# Substitutions in a minibinder against a CBS domain-containing protein

The starting design, an 89-residue minibinder, laid its second and third helices against a largely helical surface of a CBS domain-containing protein. Its first helix and the following loop reached the edge of this site.

Target sequence: MNILFFLSPKQDLMYVYDDFTLRQTLEKWENNRYASIPVLNRKGEYVGTLTEGDILWGLKKYHGLDLEAAEDVPISSFAHKRDYKAVTVSTSMDQLIEAAMNQNFVPVVDDRGMFIGIVRRQAIIRYCYDKTRAEQSAAKPARRREMASAAAN

Starting binder sequence: MSKLEEGKELAKEIVRKLQKIRKKHGFPDLSEDQYQEFMDVIDSVNAKELKNLAKFIVFLMGKAIFYSGLDPEGEKEVNKKVEKIHKLL

Computed backbone of the complex, before any changes:
């Protein structure tokens, strides 16, 4: 299964550039349904994820939590303490599931490192659930025979 | 418990209330790591910073819901806690 099948493509997503000011970031944030947002450089490469906590820590560390004093500061000066691990289009389903265990979404890059989108944890969970039901349905006769053989012993 | 510590507990209650509000309206919950980031920032602030922080938490976590009018009762409850922090400190 190709992970592009689950992709939420870059063109449909909210993201910020690492040279955005805090003001520009917060303008994007008003429509952000998640507690985090992908950060790209101007080449389009994934450079990290910015969380609500990163914004709070940066404001606290440098500006006494004074938004007006900080709104023109580039977000690149904020700490990115949790960089989500990106995967590639060739990443195995098992590796994708492992990444999703620790991340609300999994950034996806191409073979050049360019950000092409995300896979949401929910989509991965749904796929695993549907695959498990399909495998159990297809395997039910075999499981019944296996158990009957063990009981005959 | 000092006034600052009491104010910090109120700020933590605001975060938890906003998580419930976000869940009620179909917004994703904070991960455990993201929740802990809020707790750590709250624990690290002085009294002046806590006043600003409380307002900013409501902005970050609640603006999409409250500006659209989806939960006016929740907004009132959260704002009441912010006012209590400001009066306390």
């Amino acid at each position: 299964m190709n992970i592009l099948f689950f992709l939420s493509p870059k063109q449909d997503l909210m993201y910020v550039y690492d040279d955005f000011t805090l003001r520009q970031t917060l303008e994007k944030w008003e429509n952000n349904r998640y507690a985090s947002i992908p950060v790209l450089n101007r080449k389009g490469e994934y450079v990290g994820t910015l969380t609500e906590g990163d914004i709070l820590w940066g404001l606290k560390k440098y500006h006494g939590l004074d938004l007006e004093a900080a709104e023109d500061v580039p977000i690149s000066s904020f700490a990115h303490k949790r960089d989500y691990k990106a995967v590639t289009v060739s990443t195995s389903m098992d590796q994708l599931i492992e990444a999703a265990m620790n991340q609300n979404f999994v950034p996806v890059v191409d073979d050049r490192g360019m950000f092409i989108g995300i896979v949401r944890r929910q989509a991965i969970i749904r796929y695993c659930y549907d695959k498990t039901r399909a495998e159990q349905s297809a395997a039910k006769p075999a499981r019944r025979r296996e158990m009957a053989s063990a009981a005959a012993n | 418990m000092s006034k600052l510590e009491e104010g910090k507990e109120l700020a933590k209650e605001i975060v938890r209330k906003l998580q419930k509000i976000r869940k009620k309206h179909g917004f994703p919950d904070l991960s455990e790591d993201q929740y802990q980031e809020f707790m750590d920032v709250i624990d690290s602030v002085n009294a002046k910073e806590l006043k600003n922080l409380a307002k900013f938490i409501v902005f970050l976590m609640g603006k999409a819901i409250f500006y659209s009018g989806l939960d006016p009762e929740g907004e009132k409850e959260v704002n009441k806690k912010v006012e209590k922090i400001h009066k306390l400190l």

At the centre, binder Phe38, Val41, Phe56 and Leu60 surrounded target Leu56, in a hydrophobic patch extending to Trp57, Leu59 and Leu65. Nearby, binder Arg22, Glu49 and Lys63 formed salt bridges with target Glu52, Lys60 and Glu30, respectively.

All structures and outcomes here were computed, and only experiments could confirm them. Each trial placed substitutions in the best design so far, and they were carried forward only if the variant ranked higher.

## Trial 1: asparagine in place of Lys63

Binder Lys63, on the third helix, lay against target Glu30 and paired with its charge. The asparagine variant ranked lower. It could not be placed reliably on the target, but a shorter, neutral side chain would be expected to forfeit the salt bridge.

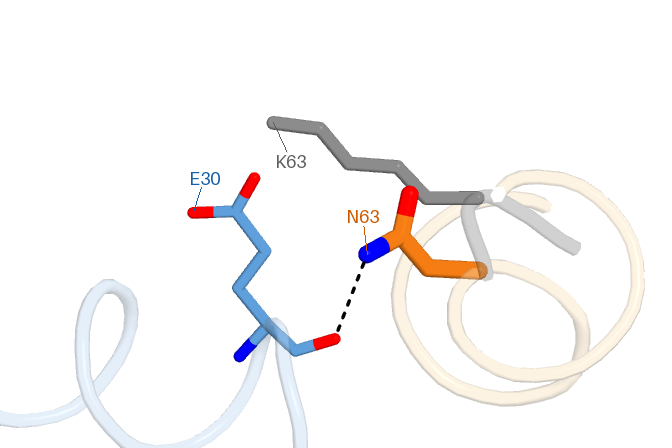
Asparagine (orange) in place of binder Lys63 (gray), with target Glu30 (blue). Throughout, dashed lines are the polar contacts of just the one model drawn; the discussion ignores those that don't recur across predictions.

## Trial 2: alanine in place of Phe38

On the second helix, binder Phe38 rested against target Glu52 and Leu56. With alanine there, predicted binding was weaker. No dependable pose emerged, though removing the ring probably left part of the central patch uncovered.

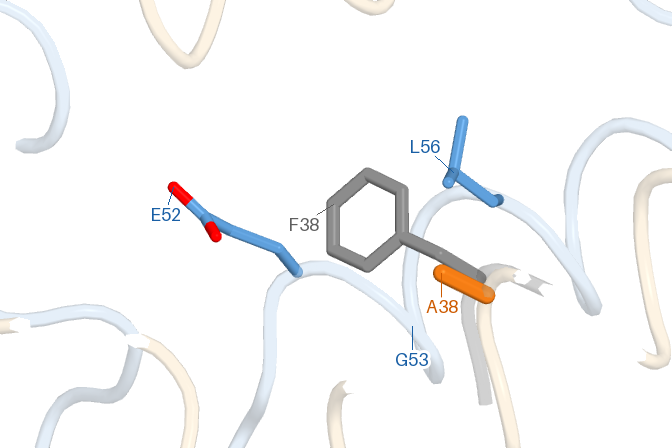
Alanine in place of Phe38, overlaid on the earlier pose, with target Glu52, Gly53 and Leu56.

## Trial 3: aspartate in place of Glu37

Binder Glu37, on the second helix, touched target Gly53 and lay near the like charge of Asp54. Shortening it left the ranking about the same, and glutamate stayed. The aspartate contacted and hydrogen-bonded to target Trp57 and formed a salt bridge with Arg82, apparently an even exchange of interactions.

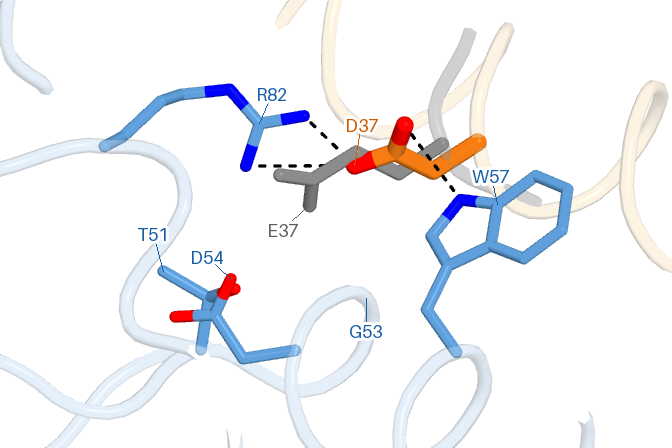
Aspartate in place of Glu37, with target Gly53, Asp54, Trp57 and Arg82.

## Trial 4: aspartate in place of Phe27, tryptophan in place of Val41

Binder Phe27, in the loop, leaned on target Arg33, while Val41, on the second helix, met target Leu56 and Trp57. This variant ranked far lower, and its placement was uncertain. Tryptophan may have crowded the patch, or aspartate may have replaced the aromatic surface poorly; the effects were not separated.

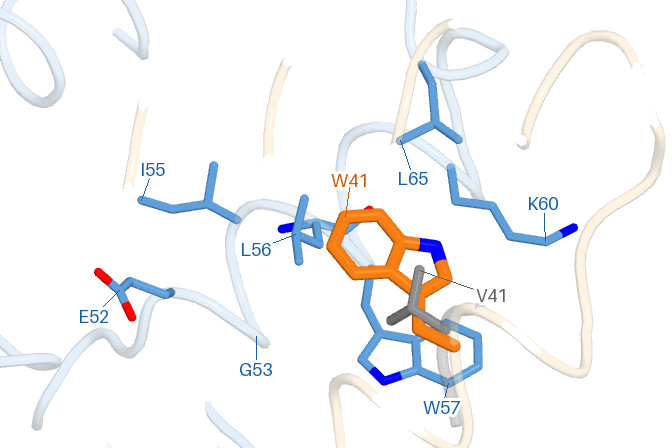
Tryptophan in place of Val41, overlaid on the earlier pose, with target Leu56 and Trp57.

## Trial 5: isoleucine in place of Val41, glutamines in place of Ser44 and Glu49

Binder Val41 and Ser44 both touched target Trp57, and Glu49, on the third helix, paired with target Lys60. Predicted affinity decreased. Without a trustworthy pose, added bulk beside the tryptophan and loss of the charge pair both remained plausible causes.

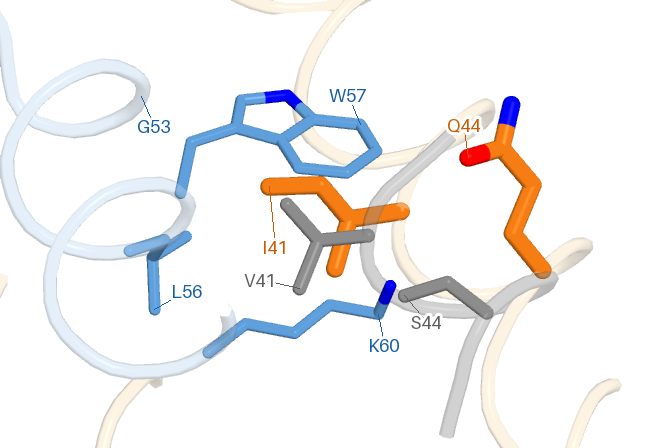
Isoleucine and glutamine in place of Val41 and Ser44, with target Leu56, Trp57 and Lys60.

## Trial 6: threonine in place of Val41, tyrosine in place of Phe56

Binder Val41 covered target Leu56 and Trp57, and Phe56, on the third helix, nestled among target Leu26, Ile55, Leu56, Leu59 and Leu67. The pair of substitutions ranked lower. The new contacts were unresolved, but each brought a hydroxyl into nonpolar surroundings, where burial may have been costly.

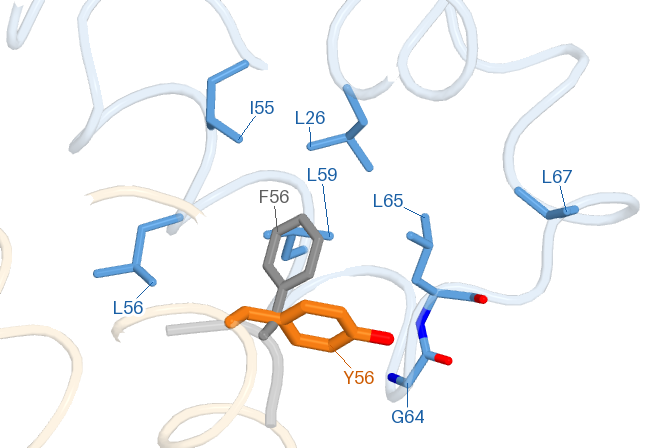
Tyrosine in place of Phe56, with target Leu26, Ile55, Leu56, Leu59 and Leu67.

## Trial 7: phenylalanine in place of Val41, histidine in place of Glu49

Binder Val41 sat on the central patch, while Glu49 reached target Lys60 and Leu65. Binding was predicted to be weaker, and no reliable arrangement was found. The phenyl ring may have been too large, or the mostly neutral histidine unable to sustain the salt bridge.

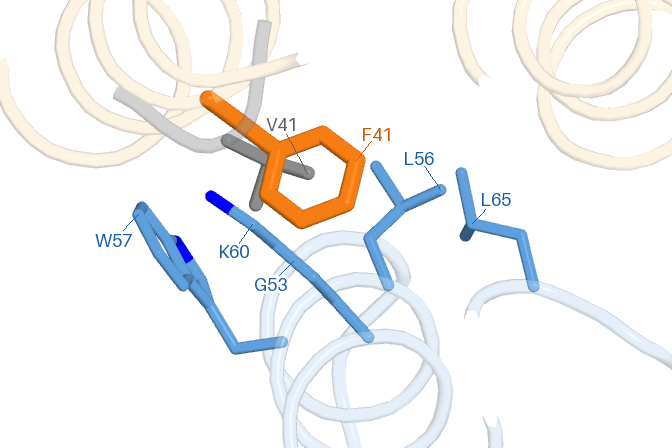
Phenylalanine in place of Val41, with target Leu56, Trp57 and Lys60.

## Trial 8: alanine in place of Ser44, asparagine in place of Glu49

Binder Ser44 bordered target Trp57, and Glu49 offset the charge of target Lys60. The variant ranked lower, with its position in doubt. Losing the acid could explain this, although Glu49 was never changed alone.

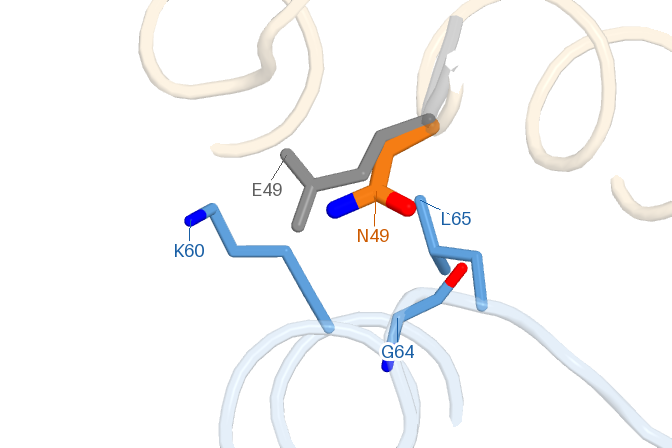
Asparagine in place of Glu49, overlaid on the earlier pose, with target Lys60, Gly64 and Leu65.

## Trial 9: glutamate in place of Pro28

Binder Pro28, in the loop after the first helix, rested on target Tyr34. Predicted affinity increased, making this the best design so far. Glutamate kept that contact and reached target Asn104, while binder His25 gained a backbone hydrogen bond with target Arg33. Removing proline's constraint may have let the loop settle closer.

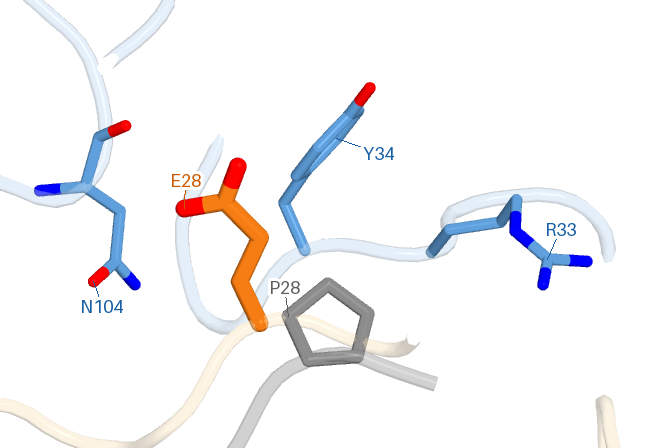
Glutamate in place of Pro28, with target Arg33, Tyr34 and Asn104.

## Trial 10: glutamate in place of Ser44, glycine in place of Lys63

In the design carrying Glu28, binder Ser44 touched target Trp57 and Lys63 lay against target Glu30. Changing both lowered the ranking. Glutamate still met Trp57, but glycine made no lasting contact, although binder Phe59 and Leu60 gained contacts with target Glu30 and Trp29, respectively. The lost lysine, or glycine's tendency to loosen helices, may have outweighed those gains.

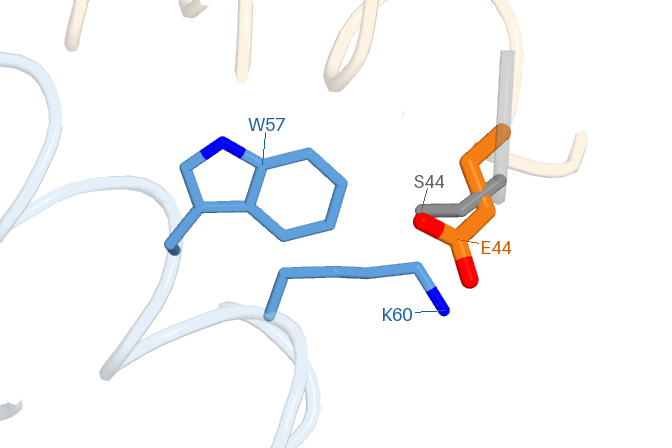
Glutamate in place of Ser44, with target Trp57 and Lys60.

## Trial 11: histidine in place of Asn52

Binder Asn52, on the third helix, now only grazed target Leu65. Predicted binding was essentially unchanged, so asparagine remained. Histidine lay more fully against the leucine, but this peripheral contact seemed to add little.

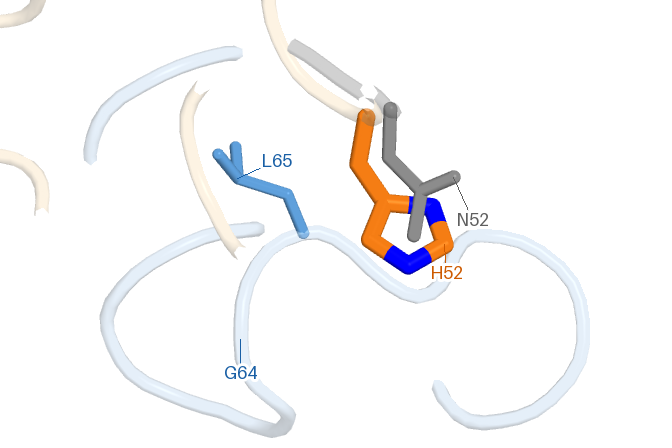
Histidine in place of Asn52, with target Gly64 and Leu65.

## Trial 12: aspartate in place of Glu37, leucine in place of Phe56

Binder Glu37, still near target Gly53 and Asp54, now hydrogen-bonded to Thr51 and paired with Arg82. Binder Phe56 occupied the target's leucine-rich patch. The variant ranked higher, and both substitutions were carried forward.

Aspartate retained only its proximity to target Asp54. The new leucine kept target Leu56, Leu59 and Leu67, exchanging Leu26 and Ile55 for Leu65. Binder Lys63 also gained contact with target Trp29 and hydrogen bonds to the backbones of Asn32 and Tyr34. Since aspartate alone had been neutral, a better fit by leucine seemed plausible, but that earlier trial lacked Glu28 and leucine was never tested separately.

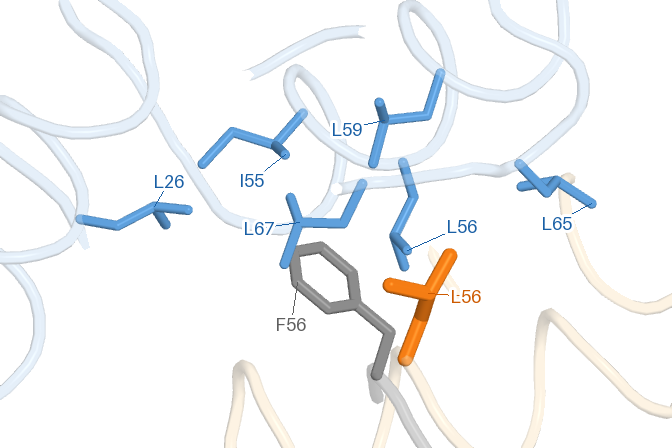
Leucine in place of binder Phe56, with target Leu56, Leu59, Leu65 and Leu67.

## Trial 13: isoleucine in place of Glu28

Binder Glu28 shared a backbone hydrogen bond with target Arg33, touched Tyr34 and hydrogen-bonded to the backbone of Ala35. Isoleucine weakened predicted binding. It preserved the Arg33 and Tyr34 contacts and reached target Arg120, but the Ala35 bond disappeared, as did binder Gly26's bond to Arg33. Extra packing apparently could not replace the loop's polar interactions.

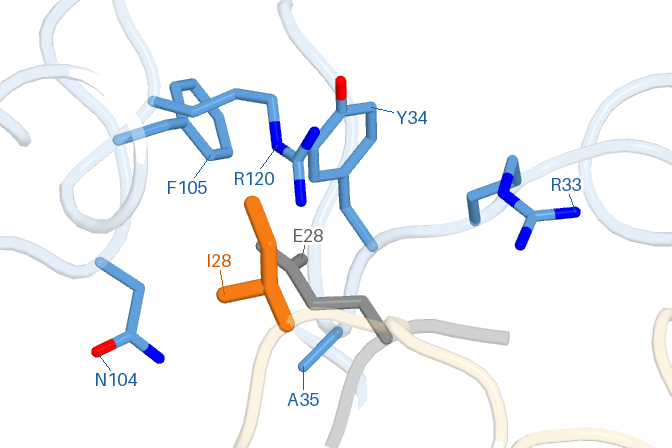
Isoleucine in place of Glu28, with target Arg33, Tyr34, Ala35 and Arg120.

## Trial 14: arginine in place of Phe38

Binder Phe38 still lay across target Glu52 and Leu56. The arginine variant ranked about level and was not kept. It maintained the leucine contact and formed a salt bridge with Glu52. Unlike alanine, arginine offered a long chain and a complementary charge, which probably compensated for the ring.

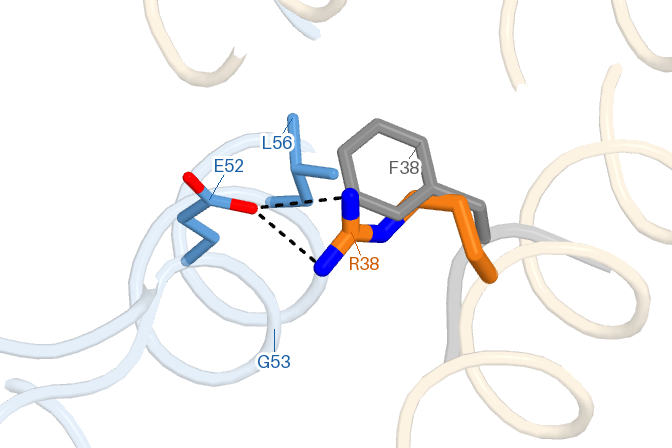
Arginine in place of Phe38, with target Glu52, Gly53 and Leu56.

## Trial 15: valine in place of Asp29, arginine in place of Phe38, lysine in place of Tyr67

Binder Asp29, in the loop, brushed target Ala35; Phe38 met target Glu52 and Leu56; and Tyr67, on the third helix, rested on target Glu30. Predicted binding was stronger, and all three substitutions entered the best design so far.

Valine made no persistent contact, arginine again paired with Glu52, and lysine formed a salt bridge with Glu30 and a hydrogen bond to target Asn31. Binder Glu28 and Asp37 gained hydrogen bonds to target Asn104 and Trp57, as they had with arginine alone. Because that variant had been neutral, the gain probably required another substitution. Lysine's charge pairing was the likelier cause, though valine could not be excluded.

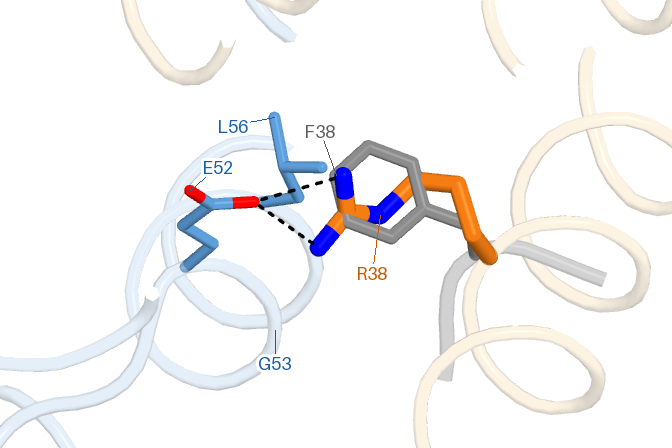
Arginine in place of Phe38 in the combined variant, with target Glu52, Gly53 and Leu56.

## Trial 16: tyrosine in place of Phe27, histidine in place of Lys67

Binder Phe27 lay against target Arg33, and Lys67 engaged target Glu30 and Asn31. Predicted affinity held about steady, and neither substitution was retained. Tyrosine preserved the Arg33 contact, whereas histidine scarcely reached Glu30. The contacts did not explain why losing the salt bridge cost so little, which cautioned against crediting lysine alone for the preceding gain.

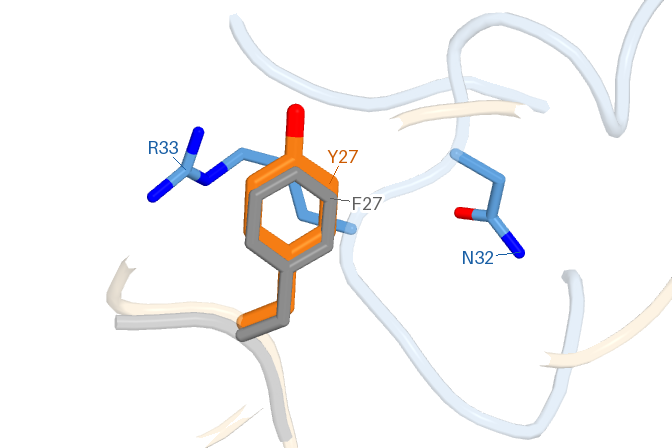
Tyrosine in place of Phe27, with target Asn32 and Arg33.

## The resulting design and what the predictions favored

The best design overall came from trial 15 and ranked far higher than the start, with a confidently modelled interface. It carried Glu28, Val29, Asp37, Arg38, Leu56 and Lys67.

Final binder sequence: MSKLEEGKELAKEIVRKLQKIRKKHGFEVLSEDQYQDRMDVIDSVNAKELKNLAKLIVFLMGKAIFKSGLDPEGEKEVNKKVEKIHKLL

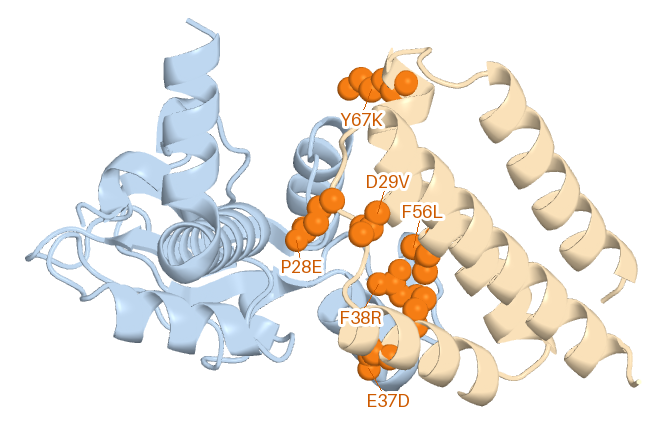
The whole final complex, with the target pale blue, the binder pale orange and side chains differing from the start as orange spheres.

The predictions favored a nonpolar centre, with binder Val41, Leu53, Leu56 and Leu60 covering the target's leucines and tryptophans. Binder position 38 accepted phenylalanine or arginine, both long enough to span target Glu52 and Leu56. In the binder loop, the favored arrangement was an aromatic residue at 27 against target Arg33, beside a hydrogen-bonding glutamate at 28. Around the rim, it was lysine at 63 near target Glu30 and either acid at 37, with more latitude at 52 and 67.

The predictions argued against alanine at binder position 38, asparagine at 63, and proline or isoleucine at 28. Variants with a larger or polar residue at 41, tyrosine at 56, or a replacement for Ser44 or Glu49 also ranked lower, but these substitutions always came with others, leaving their individual costs uncertain.